The surface that the binder covers on transcription factor E from Methanococcoides burtonii is mostly helical, with a short stretch of strand and some loops. Aliphatic side chains lie there among lysines, arginines and glutamates.

The target sequence: MTDSNDPVVRGYLLQLIGEEGIEMIENMPEGEVTDEQIAEASGVMLNIVRRTLFIMNENNLAVCRRERDSSSGWLTYLWQLDLSDIESHLVKEKKRITKNLEIRYNFEVDSVFYTCPEGCVRFEFKEASKCEFMCPACGEDMMFEDNSVMVKKLRDRLDALEASS

The starting design, an 83-residue minibinder: MSISEEALLLAKDFAENFLDYIEDYVKKKLGMSEKEFEILRKKVEDGDIDSLFEVYDLAEKAFFNDPGPEWLKDLERLLELVR

The predicted pose of the binder on its target:
Amino acid sequence: MTDSNDPVVRGYLLQLIGEEGIEMIENMPEGEVTDEQIAEASGVMLNIVRRTLFIMNENNLAVCRRERDSSSGWLTYLWQLDLSDIESHLVKEKKRITKNLEIRYNFEVDSVFYTCPEGCVRFEFKEASKCEFMCPACGEDMMFEDNSVMVKKLRDRLDALEASS
Amino acid sequence: MSISEEALLLAKDFAENFLDYIEDYVKKKLGMSEKEFEILRKKVEDGDIDSLFEVYDLAEKAFFNDPGPEWLKDLERLLELVR
């Protein structure tokens, strides 16, 4: 169950809809409601409510249903929150992290790195050769870096992430 | 597992990988002692949120001239979720 008071859920929503959007959600009536009802209940300006609902709908966090008033024939738009898509966002982040970790792993495997004794820079072979293997910051000779422990750790973590997918 | 627990677990695991990557830099360039580094590592392993942000700050300094900042951006995005 997705809870708007969960710190992660709140942090995600804050990035997406800002403080006023959070205030809207925290004070939103239960059930299906109009944007005007949301504005009245939350004290948030109607134009901000409409913008917030649009953003949330684009991210599958709010759904809108149309209802025709039988007496007037006018269409009323009824809104309801659906915060379940935040879980799907975390799934997407995990996939992105796995992909980027794989890219870093391949970069570390496929490259040869050099560092200076003072730890100023870490260059792959091409960059190191441009400076003739002399650190541009401290002037010391750059040394081959044995990154095999790091590569093994990256491989192990990548395997664990792929196994949990 | 709740969304908060899953996000924190991901952030913790990712920060642990960064610690391994930056260990030499923080000890040699920032002067962190072996004892201080192991205290930080244990806090990260325990999921201490403040320590995850400390790792991000240290990694940002360590990656000053490393090509490929996308890996650091992934940690930043995770930390925004747990803030």

All structures and binding outcomes here were predicted by computer, and none was measured. Each trial mutated the binder, working from the best design so far.

Trial 1 combined Y21R in helix 1 with R77Y in helix 4. The starting design had no reliable placement on the target, so neither old residue had assignable contacts. The predicted verdict was that binding worsened. The variant could not be placed reliably either, leaving no contacts to explain the loss.

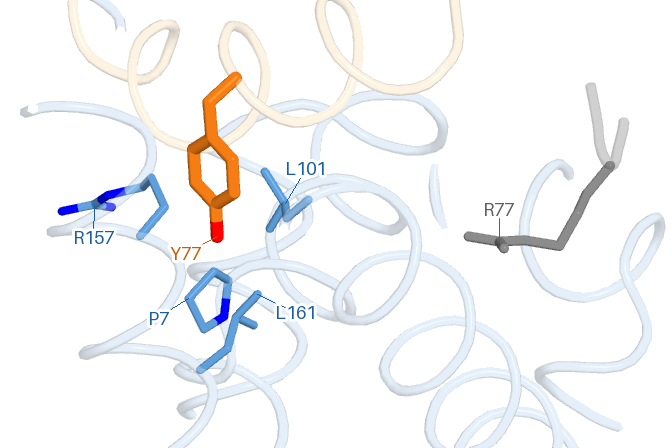
R77Y near target P7, L101, R157 and L161, with the old binder laid onto the new pose, the old side chain gray, the new one orange and target residues blue. In every panel, a dashed line is a polar contact in that particular model; the text goes by what most predictions agree on, which may be fewer bonds.

Trial 2 made S4W in helix 1 and P67F in a loop, again at positions without known partners. Predicted affinity fell relative to the starting design. The docking remained uncertain, so I could not trace the drop to either aromatic ring.

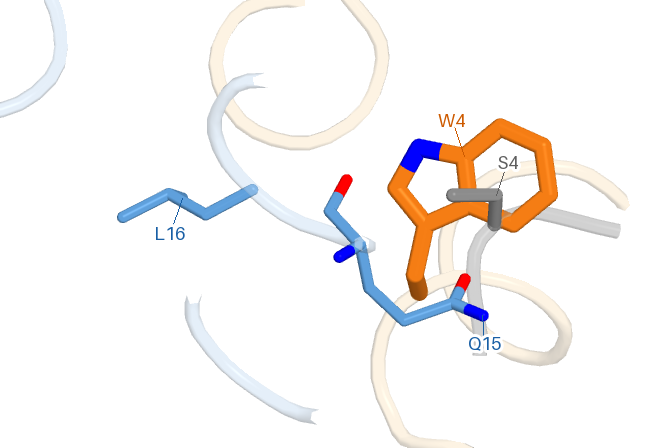
S4W near target Q15 and L16, with the old binder laid onto the new pose.

Trial 3 paired S4F with D13E, both in helix 1 and neither with defined contacts beforehand. The computed change in binding was probably a decrease. There was still no settled interface to interpret, and the starting design stayed in place.

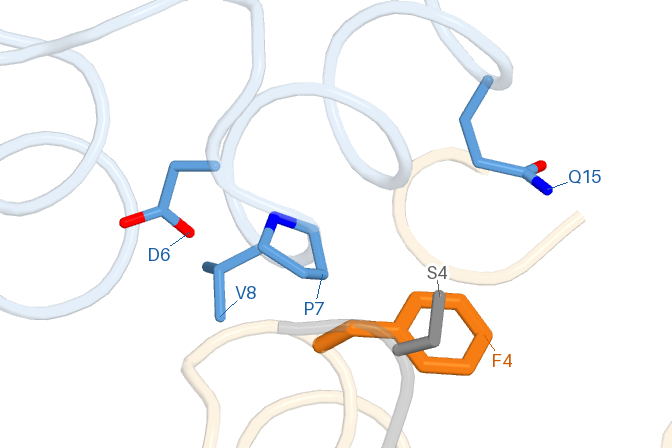
S4F with target D6, P7, V8 and Q15.

Trial 4 made W71L and R77Y in helix 4, where neither old side chain had an established partner. The modelled interface bound better, and both mutations were carried forward. The binder now took a definite position, with its L71 against target N100, L101 and R104, and its Y77 against target E93 and I97. Leucine may fit this helical face more easily than bulky tryptophan, while tyrosine offers a ring to cover the isoleucine. Neither mutation was tested alone, and R77Y had also appeared in the unsuccessful trial 1, so the credit belongs to the pair.

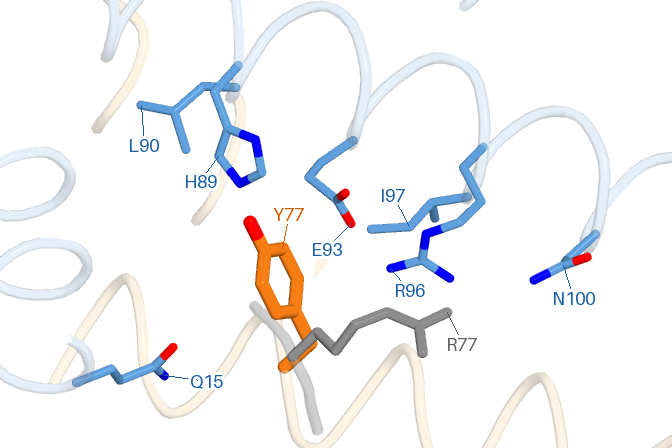
R77Y with target Q15, H89, L90, E93, R96, I97 and N100.

Trial 5 made E6Y in helix 1, replacing a glutamate that lay against target K94 and formed a salt bridge with it. This binder was predicted to bind far more weakly than the best design so far, and it lost its defined position. Because the mutation stood alone, the site clearly mattered to the prediction. Most likely a bulky, neutral ring could not replace a carboxylate beside the lysine.

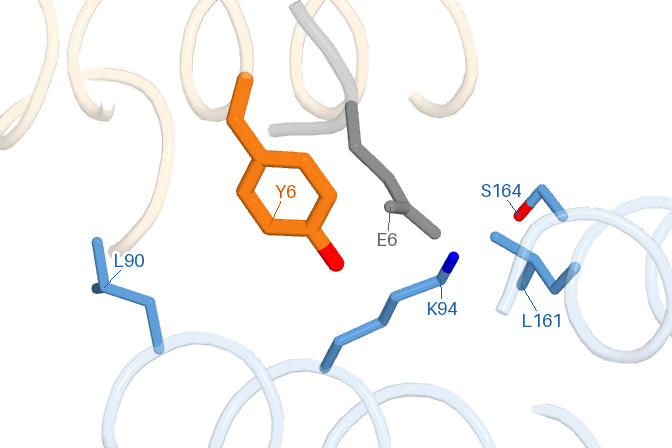
E6Y with target L90, K94, L161 and S164.

Trial 6 combined Y21K with the reversion Y77R. Binder Y21 had hydrogen-bonded to target R104 and E108 and also rested against R122 and M150, while binder Y77 covered target E93 and I97. The computed verdict was much worse binding, with no dependable docking left. Trading aromatic rings for flexible cations plausibly cost packing and brought positive charge near target arginines, though the two effects could not be separated.

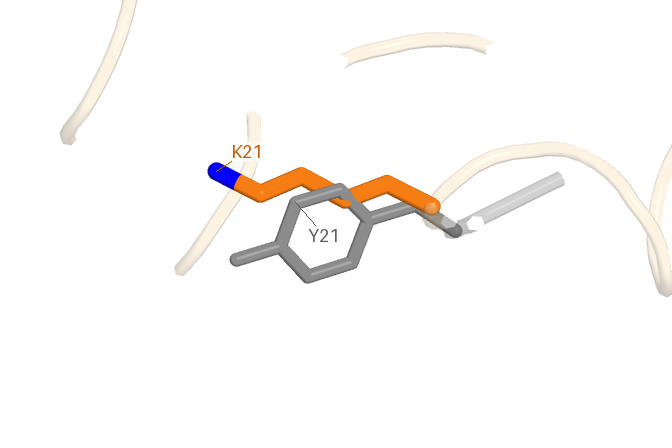
Y21K, with the old binder laid onto the new pose and no target residue close enough to draw.

Trial 7 made Y21R and D66K. Binder Y21 hydrogen-bonded to target R104 and E108, and D66, in a binder loop, formed a salt bridge with that same R104. Predicted affinity fell steeply, and the binder's position became uncertain. Both mutations put positive charge where a partner of the arginine had been, so repulsion is a reasonable guess.

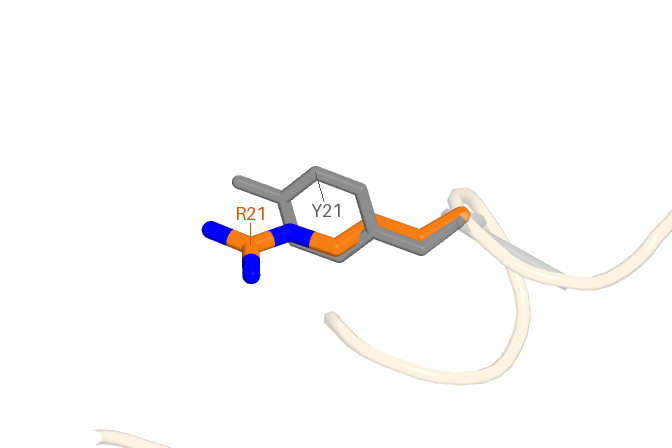
Y21R, with the old binder laid onto the new pose and no target residue within drawing distance.

Trial 8 changed neighbors in helix 4, Y77H and L78Y. Both old residues leaned on target I97, and the tyrosine also met target E93. The expected change in binding was a large decrease, and no clear binding mode survived. A smaller, more polar ring at one site and a bulkier side chain at the next may have spoiled the fit around the isoleucine.

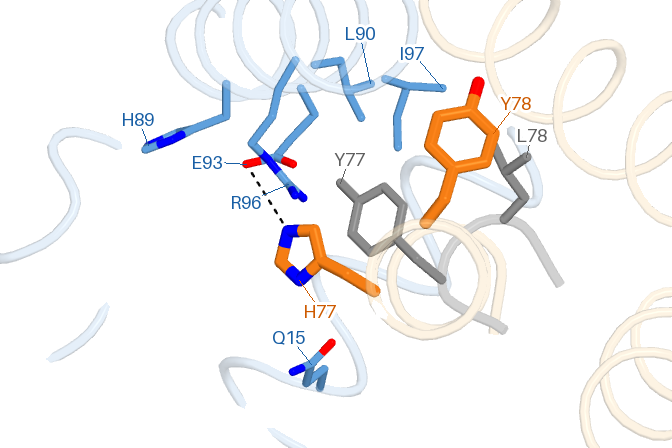
Y77H and L78Y with target Q15, H89, L90, E93, R96 and I97.

Trial 9 paired G68D in a loop with L81F in helix 4. The glycine only grazed target R104, whereas the leucine sat against target V8 and L90. The modelled interface bound far worse and could no longer be located with confidence. Phenylalanine may have been too large for that hydrophobic spot, or the loop may have needed glycine's backbone freedom.

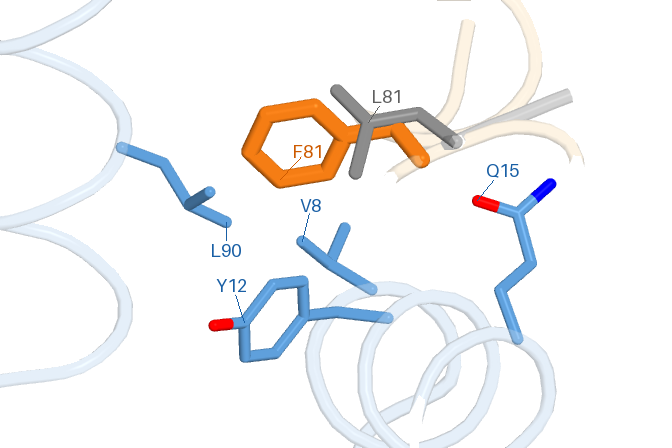
L81F with target V8, Y12, Q15 and L90.

Trial 10 made D13L in helix 1 and D74I in helix 4. Binder D13 formed a salt bridge with target R157. Binder D74 formed one with target R96, besides touching I97 and hydrogen-bonding to N100. This binder was predicted to bind much more weakly, and it had no settled placement. Hydrocarbon side chains cannot make those polar interactions, which probably mattered, but the trial did not show which position was responsible.

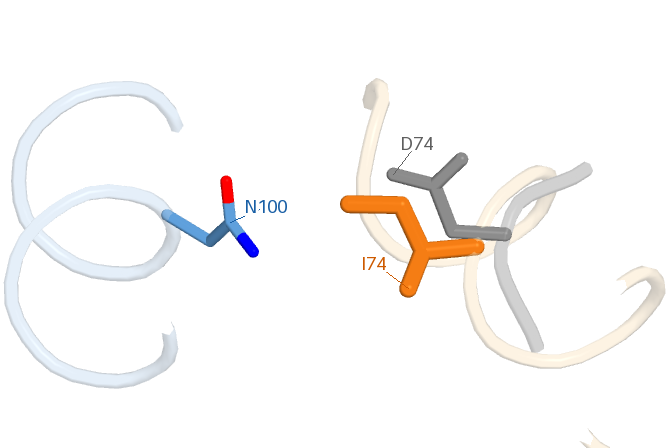
D74I near target N100, with the old binder laid onto the new pose.

Trial 11 combined F14Y in helix 1 with L81V. The phenylalanine contacted target I97 and L101, and the leucine contacted target V8 and L90. By prediction, binding worsened. Binder Y14 kept only target L101, and binder V81 only target V8. Some contacts formed elsewhere, but binder I3 left target V8 and binder Y21 left target R104. An added hydroxyl and a shortened side chain probably covered these hydrophobic patches less well.

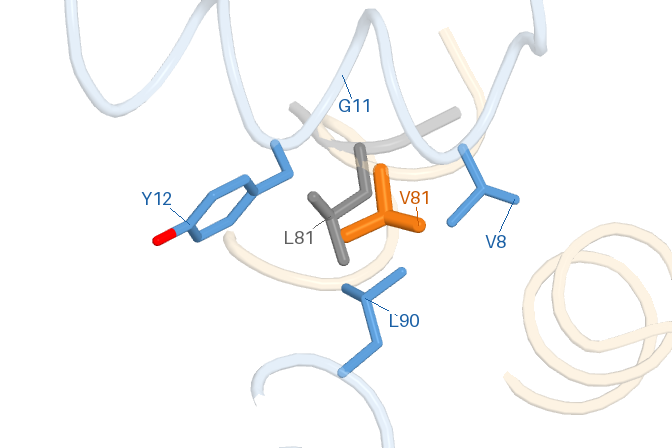
L81V with target V8, G11, Y12 and L90.

Trial 12 made E16Q and N17Y in helix 1. The glutamate had no consistent partner, and the asparagine just brushed target L154. Predicted affinity rose, and both mutations were kept. Binder Q16 made a hydrogen bond involving backbone with target R157, and binder Y17 lay across target L154 and R157. This added coverage may have outweighed the loosening of binder D13 from target R157 and of binder Y21 from target R104 and E108. Each mutation's share remained unknown.

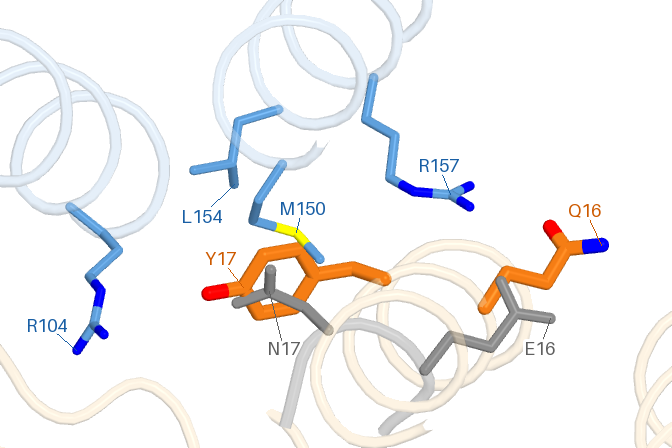
N17Y and E16Q with target R104, M150, L154 and R157.

Trial 13 made D13A, at an aspartate that by now only skimmed target R157 and L161. The computed change in binding was a large increase, and the mutation was carried forward. Alanine itself made only glancing contact with target L101, R157 and L161. Around it, binder E6, L10 and Y17 gained packing against target K94, T98 and R104 respectively, while binder Y17, D20 and Y21 lost packing against target R157, K153 and M150. I suspect that removing an underused charge let helix 1 settle more favorably. The leucine tried here earlier also removed the charge, but it was larger, came with D74I, and displaced a salt bridge that was then intact.

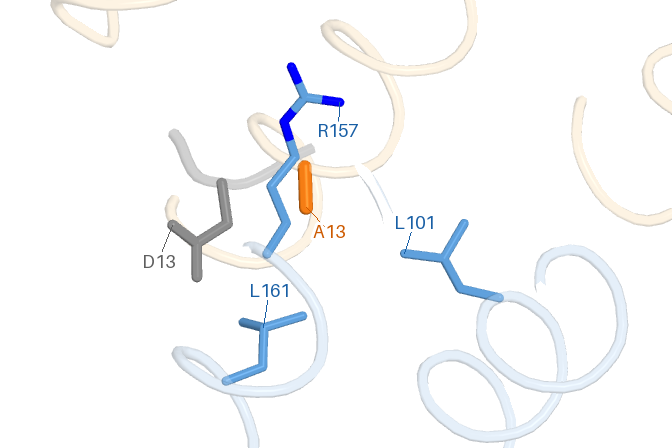
D13A with target L101, R157 and L161.

Trial 14 combined the reversion Y17N with L81M. Binder Y17 hydrogen-bonded to target R104 and E108 and lay against M150 and L154, while binder L81 still met target V8 and L90. The modelled interface bound worse, and neither mutation was kept. Both new side chains made only light contacts, and despite gains at binder I3 and A13, binder L10, Q16 and D20 lost packing. Asparagine probably lacked tyrosine's reach, although the more flexible methionine may also have contributed.

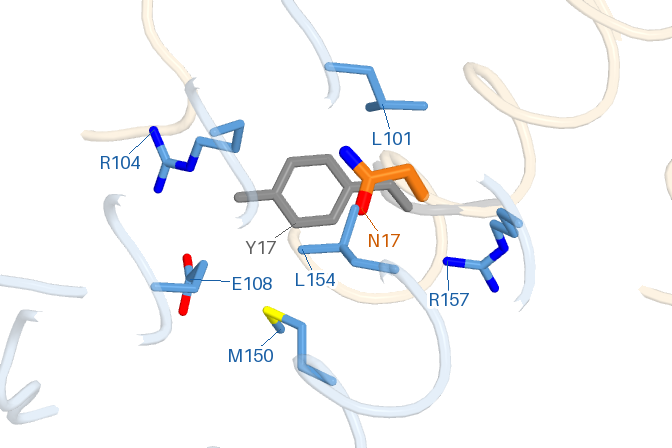
Y17N with target L101, R104, E108, M150, L154 and R157.

The best design overall came from trial 13. It carried D13A, E16Q, N17Y, W71L and R77Y, and was predicted to bind far better than the start, through a well-defined interface.

Its sequence: MSISEEALLLAKAFAQYFLDYIEDYVKKKLGMSEKEFEILRKKVEDGDIDSLFEVYDLAEKAFFNDPGPELLKDLEYLLELVR

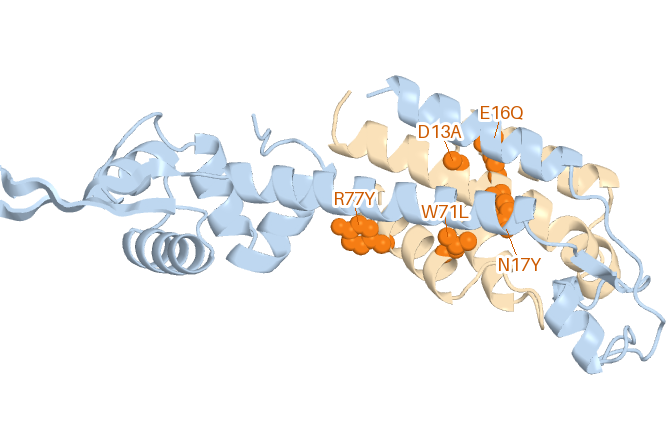
The whole final complex, with the target pale blue, the binder pale orange and side chains that differ from the start as orange spheres.

The predictions favor a binder whose helices 1 and 4 cover the target's hydrophobic side chains and pair with the charges around them. Target I97 was surrounded by binder L10, F14, Y77 and L78, suggesting a need for aliphatic and aromatic surface there. Leucine was favored at binder 81, against target V8 and L90, and at binder 71, against target N100 and R104, although both positions changed only in paired mutations. Acids at binder 6, 20 and 74 met target K94, K153/R157 and R96 respectively. Glutamine at binder 16 hydrogen-bonded to target R157, and tyrosine at binder 17 reached from target M150 and L154 to R104 and E108.

The cleanest evidence favors glutamate at binder 6 and a small, neutral alanine at binder 13. With less certainty about individual sites, the predictions argue against positive charge facing target R104, against replacing salt-bridging acids with hydrophobic residues, and against changing the size or polarity of side chains already fitted to target V8, L90 and I97.